Designing an antibody Fv against coenzyme F420 hydrogenase subunit delta

The surface this antibody covers combines a hydrophobic patch, several acidic side chains and loops bearing tryptophans and prolines. It belongs to coenzyme F420 hydrogenase subunit delta (frhD) from Methanocaldococcus jannaschii.

Target sequence: MNETMKAEIESQDDELFDLTPSYLKKEIMVLACGNILFADDGFSVHVIEKLNKILTDKEKQKIALVDAGAGAPQQVLTLIDENSKTKKIIVVDVIDWGIKPGEIKIIEKDELPNPKYHRLDSHDWPLAPLLREVAEKYNIEVKVVGCQAKYISEPDVYIGLSEEVEKAVDKAVEIILRELRGD

Starting design: VH: QVQLVQSGAEVKKPGASVKVSCKASGYTFTGYYMNWVRQAPGQGLEWMGDINPNSGGTNYDEKFQGRVTMTRDTSISTAYMELSRLRSDDTAVYYCARDYYRFWSGYMDVWGQGTTVTVSS VL: DIQMTQSPSFLSASVGDRVTITCRASQGISSYLAWYQQKPEKAPKRLIYAASSLQSGVPSRFSGSGSGTEFTLTISSLQPEDFATYYCQQYNSYPYTFGQGTKLEIK

All structures here are modelled, and every statement about binding is a prediction rather than a measurement. Numbering runs sequentially along each chain, not by an antibody scheme. Each trial mutates the template, meaning the best design so far.

At the start, CDR-H3 places heavy-chain Arg102 in salt bridges with target Asp41 and Asp93, heavy-chain Phe103 on the hydrophobic patch around target Leu127, and heavy-chain Trp104 against target Trp97.

Where does the heavy-chain Asp99 to Ala variant land relative to the template? Above it in predicted binding, so it becomes the template. Neither residue at this CDR-H3 position makes steady contact with the target, and some contacts elsewhere disappear, so contacts do not explain the gain. Removing a negative charge may help near an acidic surface.

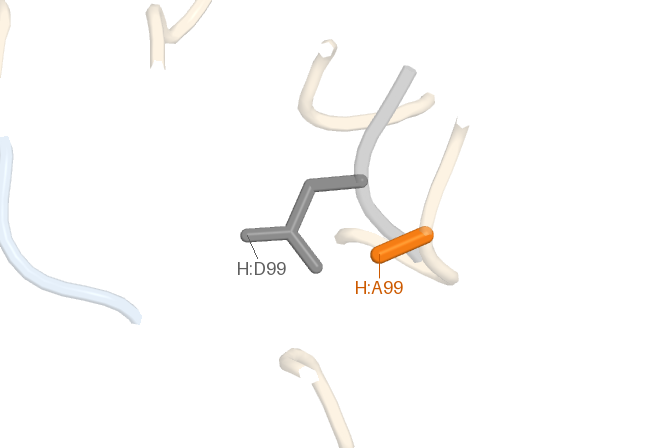
Heavy-chain Asp99 to Ala, with the old side chain gray and the new one orange; target residues, blue in close-ups, are too distant to appear here. Dashes in these pictures mark polar contacts in a single prediction; some don't hold up in repeat predictions, and the text doesn't count them.

Would heavy-chain Ala99 to Ser disrupt binding to the target? No, it slightly enhances predicted binding and is carried forward. Serine adds a hydroxyl while staying small and uncharged. Like alanine, it has no lasting target contact, leaving the small gain unexplained.

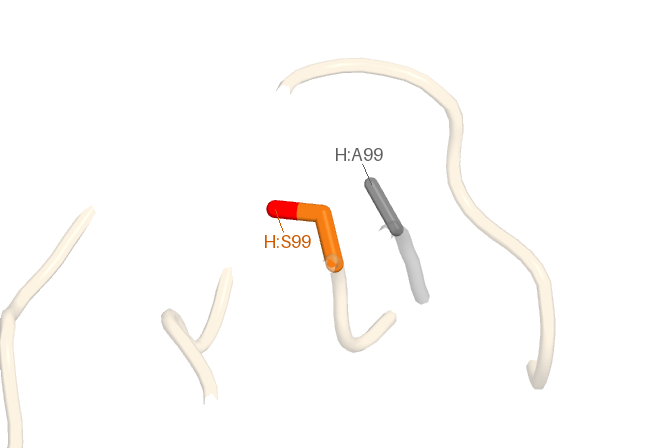
Heavy-chain Ala99 to Ser, with no target residue near enough to draw.

Is it true that heavy-chain Asn54 to Arg, Ser99 to Gly and Trp104 to Phe would together leave binding unaffected? Yes, predicted binding is essentially unchanged, and the template stays. In CDR-H2, arginine rests against target Gly71, which asparagine only grazes. Phenylalanine keeps the tryptophan's contacts with target Trp97 and Ile107 and trades Ile95 for Pro113 and Ala128, while glycine stays clear of the target. A smaller aromatic ring seems tolerable in this combination.

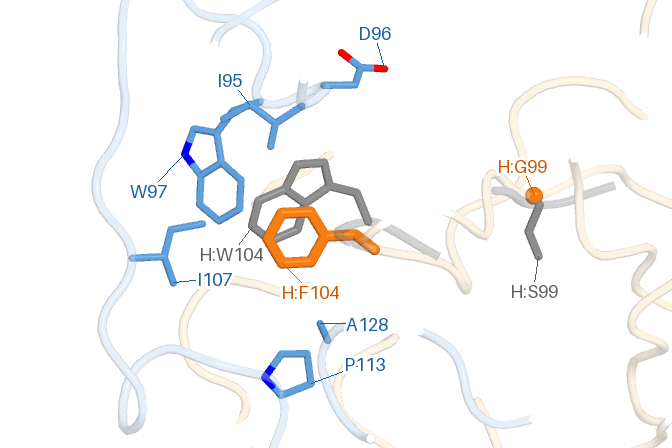
Heavy-chain Trp104 to Phe and Ser99 to Gly, with target Ile95, Trp97, Ile107, Pro113 and Ala128.

Would the antibody bind better or worse after light-chain Ser53 to Met? Worse, by prediction, so serine stays. This CDR-L2 serine hydrogen bonds to the backbone of target Trp97. Methionine lies against target Trp97 and Gly98 without that bond, and light-chain Ala50 loses its contact with the same tryptophan. A small polar group probably fits this spot better, and new heavy-chain hydrogen bonds elsewhere apparently do not compensate.

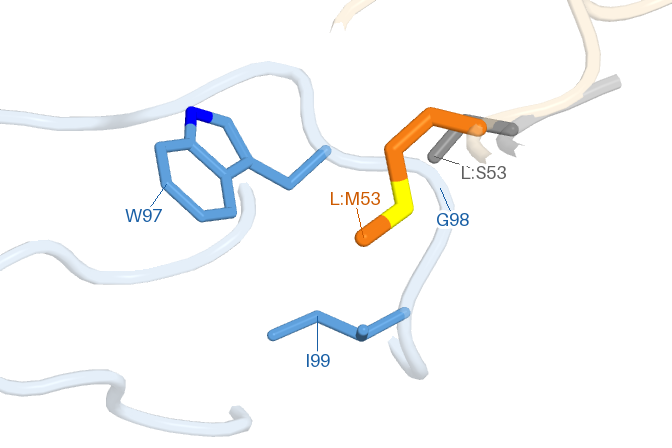
Light-chain Ser53 to Met, beside target Trp97, Gly98 and Ile99.

Where does a variant with heavy-chain Asn54 to Arg, Ser99 to Gly and Phe103 to Met land? On par with the template in predicted binding, and nothing is kept. Phenylalanine contacts target Val91, Leu112, Leu127, Ala128, Leu131 and Val144. Methionine retains Leu127, Ala128 and Val144 from that patch and adds a backbone hydrogen bond with Ala128. Arginine bonds to the backbone of target Gly71, and glycine makes no steady contact. A flexible hydrophobic side chain may suffice on the patch, though gains and losses could be cancelling.

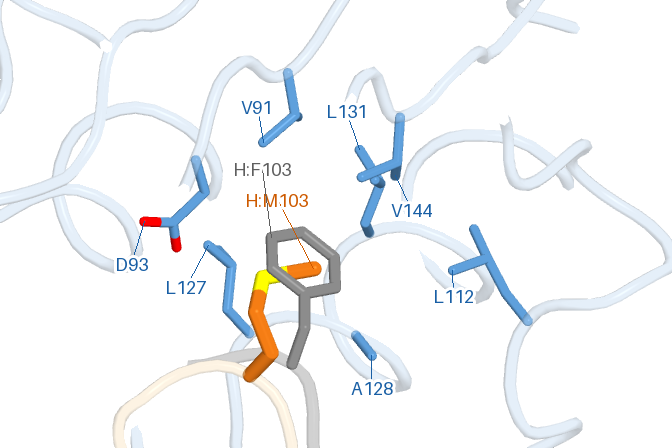
Heavy-chain Phe103 to Met, among target Val91, Leu112, Leu127, Ala128, Leu131 and Val144.

Would heavy-chain Ser99 to Gly with Phe103 to Tyr disrupt binding? No, modelled binding looks undisturbed, and the template is unchanged. Tyrosine keeps target Val91, Leu127 and Ala128, gives up the rest of the patch, and hydrogen bonds to target Asp93. That bond may offset the lost packing. Glycine again sits apart from the target, while CDR-H1 loses contacts with target Glu154.

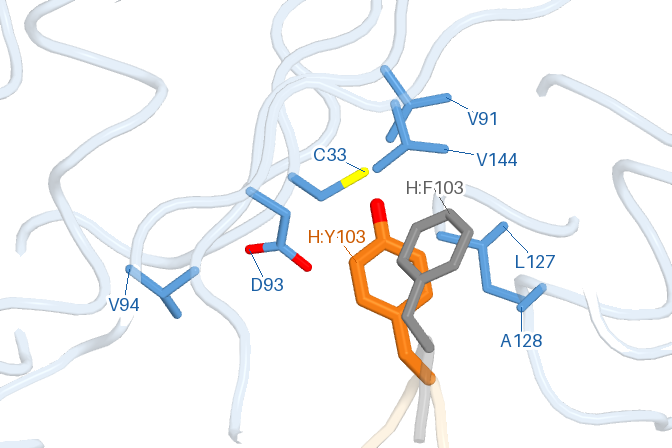
Heavy-chain Phe103 to Tyr, with target Val91, Asp93, Leu127 and Ala128.

Is it true that heavy-chain Ser99 to Gly with Gly106 to Ser would leave binding unaffected? No, binding is predicted to rise slightly, and both mutations enter the template. Neither position steadily touches the target before or after. Heavy-chain Phe103 gains a backbone hydrogen bond with target Ala128, while heavy-chain Ser105 leaves target Pro126. The pair may subtly reshape CDR-H3, but their effects cannot be separated.

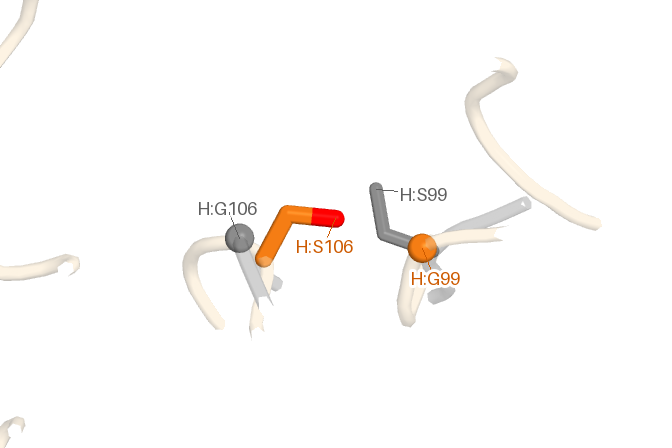
Heavy-chain Gly106 to Ser and Ser99 to Gly, with no target residue within drawing range.

Would the antibody bind better or worse after heavy-chain Thr58 to His and Phe103 to Tyr? Worse, the prediction says, and both are dropped. The antibody shifts on the target. Tyrosine leaves the phenylalanine's hydrophobic patch, hydrogen bonds to target Asp41 and settles against Val94, Ile95, Asp96 and Ile152. Histidine only brushes target Arg119, where threonine has no steady contact, and heavy-chain Thr28 loses target Glu154. Since the same tyrosine is tolerated in an earlier combination, it cannot take the blame alone.

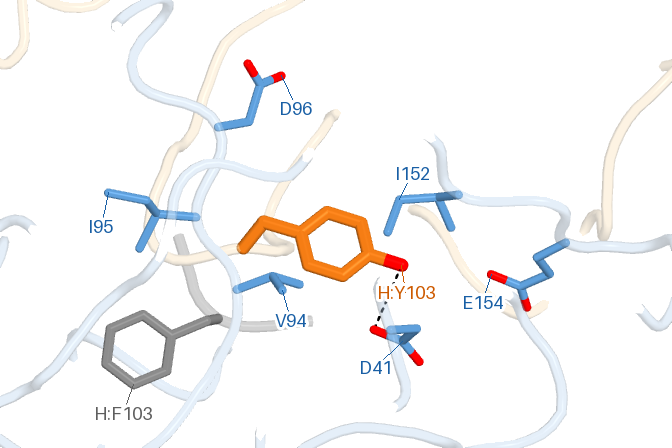
Heavy-chain Phe103 to Tyr, with the old binder overlaid on the new pose, near target Asp41, Val94, Ile95, Asp96 and Ile152.

Where does the variant with heavy-chain Ser106 to Gly and Tyr107 to Trp land? Level with the template in computed binding, so it is not adopted. Tyrosine hydrogen bonds to target Asp96, whereas tryptophan hardly reaches it, and the restored glycine adds no contact. New CDR-H2 hydrogen bonds to the backbone of target His123 and Asp124 may balance the loss.

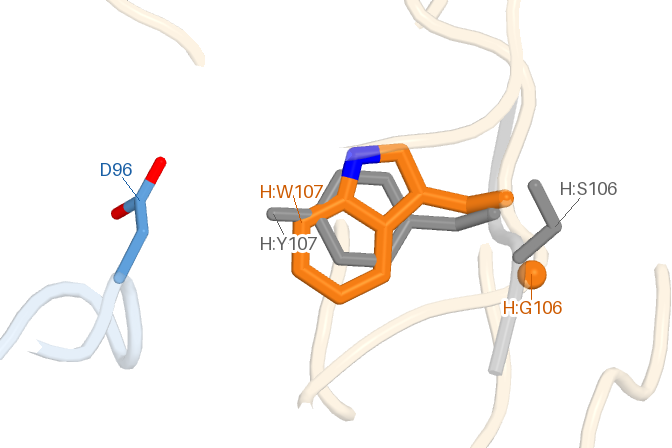
Heavy-chain Tyr107 to Trp and Ser106 to Gly, with target Asp96.

Would light-chain Tyr32 to Phe disrupt binding? Yes, predicted binding weakens, and tyrosine stays. This CDR-L1 residue lies against target Trp97, Leu112 and Pro113 and hydrogen bonds to the backbone of Glu111. Phenylalanine keeps only the proline contact, and heavy-chain Phe103 also loses part of its patch. Because only a hydroxyl is removed, that group probably anchors the ring and helps seat the neighbouring interface.

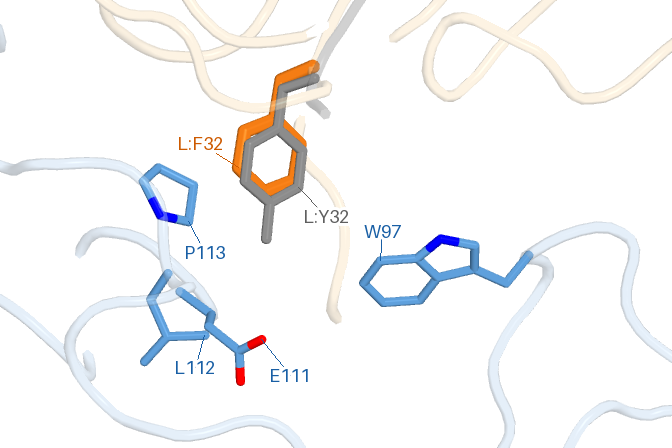
Light-chain Tyr32 to Phe, with target Trp97, Glu111, Leu112 and Pro113.

Is it true that heavy-chain Trp104 to Tyr with Ser106 to Gly would leave binding unaffected? Yes, it is expected to be much the same, and the template stands. Tyrosine keeps target Ile95 and Trp97, loses Ile107, Pro113 and Ala128, and hydrogen bonds to the backbone of Asp96 and Trp97. Glycine makes no steady contact. Polar bonds appear to stand in for some of the larger ring's packing.

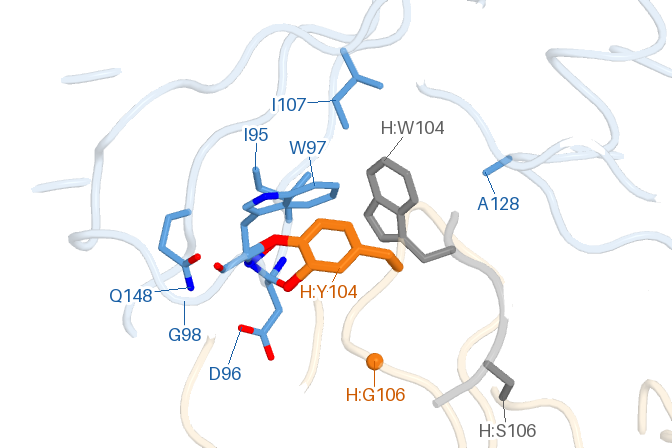
Heavy-chain Trp104 to Tyr and Ser106 to Gly, with target Ile95, Asp96, Trp97, Ile107 and Ala128.

Would the antibody bind better or worse after heavy-chain Ser106 to Gly and light-chain Asn92 to Tyr? Slightly better, as modelled, and both are carried forward. In CDR-L3, asparagine contacts only target Pro113, while the larger tyrosine also covers Asn114 and Tyr117. Glycine remains off the target, but heavy-chain Tyr101 gains a hydrogen bond to target Asp41. Either change at the interface could contribute.

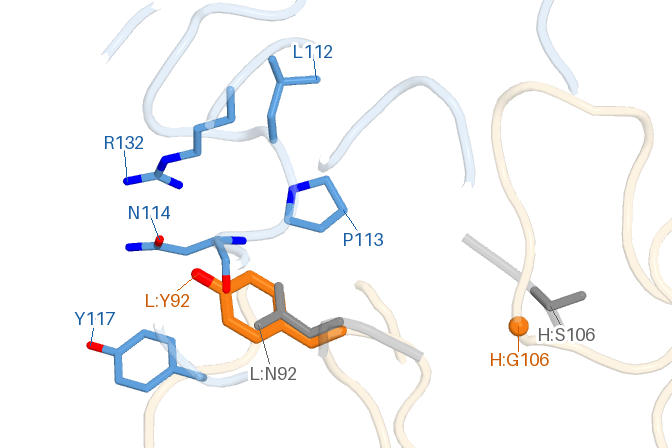
Light-chain Asn92 to Tyr and heavy-chain Ser106 to Gly, with target Pro113, Asn114 and Tyr117.

Where does the variant with heavy-chain Phe103 to Leu and light-chain Tyr92 to Asn land? Slightly above the template in predicted binding, so it takes over. Leucine keeps the contact with target Leu127 and the backbone bond with Ala128, and now meets Asp93. The restored asparagine only skims the loop that tyrosine covers. A compact, branched side chain may seat CDR-H3 better, but the contacts do not clearly explain the gain and neither mutation is tested alone.

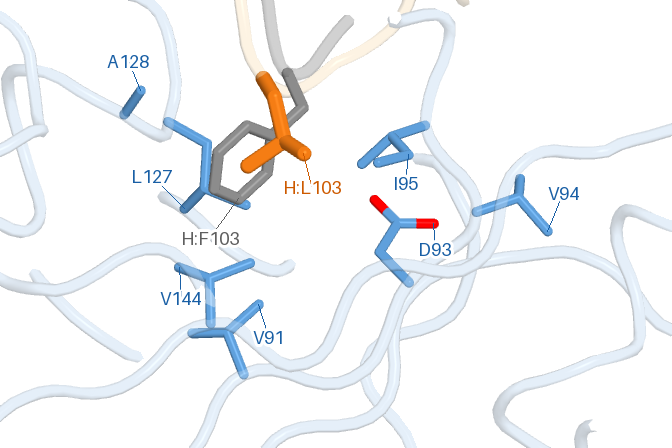
Heavy-chain Phe103 to Leu, with target Val91, Asp93, Leu127, Ala128 and Val144.

Would heavy-chain Tyr33 to Trp with Asn54 to Arg disrupt binding? No, the pair enhances predicted binding and is kept. The CDR-H1 tyrosine hydrogen bonds to target Asp124 and Trp125 and touches Pro126, whereas tryptophan lies across all of them. Arginine loses the asparagine's bond to target Gly71 and finds no steady partner, while heavy-chain Tyr107 gains a bond to target Asp96. Broader ring packing, added positive charge near an acidic target, or both may be responsible.

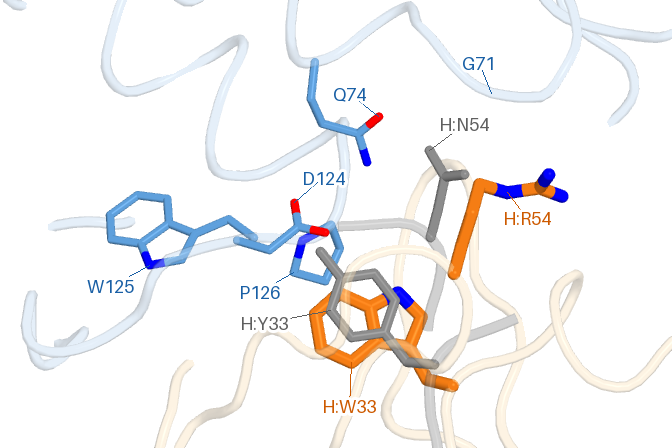
Heavy-chain Tyr33 to Trp and Asn54 to Arg, with target Gly71, Gln74, Asp124, Trp125 and Pro126.

This last variant is the best overall and is predicted to bind far better than the start, with a confidently modelled interface. Its net mutations are heavy-chain Tyr33 to Trp, Asn54 to Arg, Asp99 to Gly and Phe103 to Leu.

Final design: VH: QVQLVQSGAEVKKPGASVKVSCKASGYTFTGYWMNWVRQAPGQGLEWMGDINPRSGGTNYDEKFQGRVTMTRDTSISTAYMELSRLRSDDTAVYYCARGYYRLWSGYMDVWGQGTTVTVSS VL: DIQMTQSPSFLSASVGDRVTITCRASQGISSYLAWYQQKPEKAPKRLIYAASSLQSGVPSRFSGSGSGTEFTLTISSLQPEDFATYYCQQYNSYPYTFGQGTKLEIK

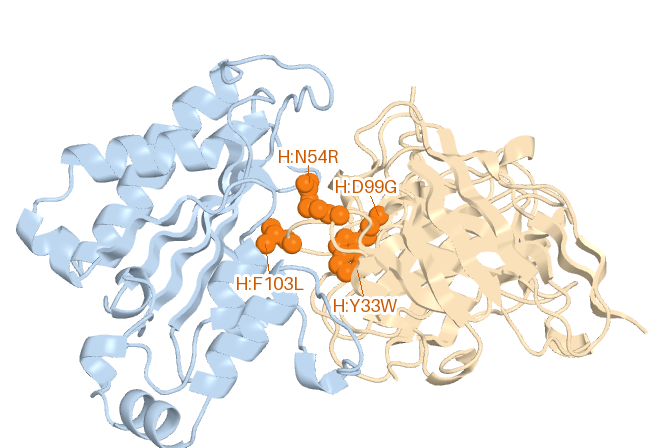
The final complex, with the target pale blue, the binder pale orange and side chains that differ from the start as orange spheres.

The predictions favor a CDR-H3 that matches both the charged and the hydrophobic parts of this site. Heavy-chain Arg102, never mutated here, pairs with target Asp41 and Asp93. Heavy-chain position 103 suits a hydrophobic residue such as leucine against target Leu127 and Ala128, and position 104 suits an aromatic ring beside target Trp97. Heavy-chain position 99 does better small and uncharged, and heavy-chain Trp33 over target Asp124 to Pro126 is favored in combination with heavy-chain Arg54.

On the other chain, the predictions favor keeping the hydroxyls of light-chain Tyr32 and Ser53, which bond to the target backbone at Glu111 and Trp97. They argue against nonpolar replacements at those positions, against aspartate at heavy-chain position 99, and against pairing heavy-chain His58 with Tyr103.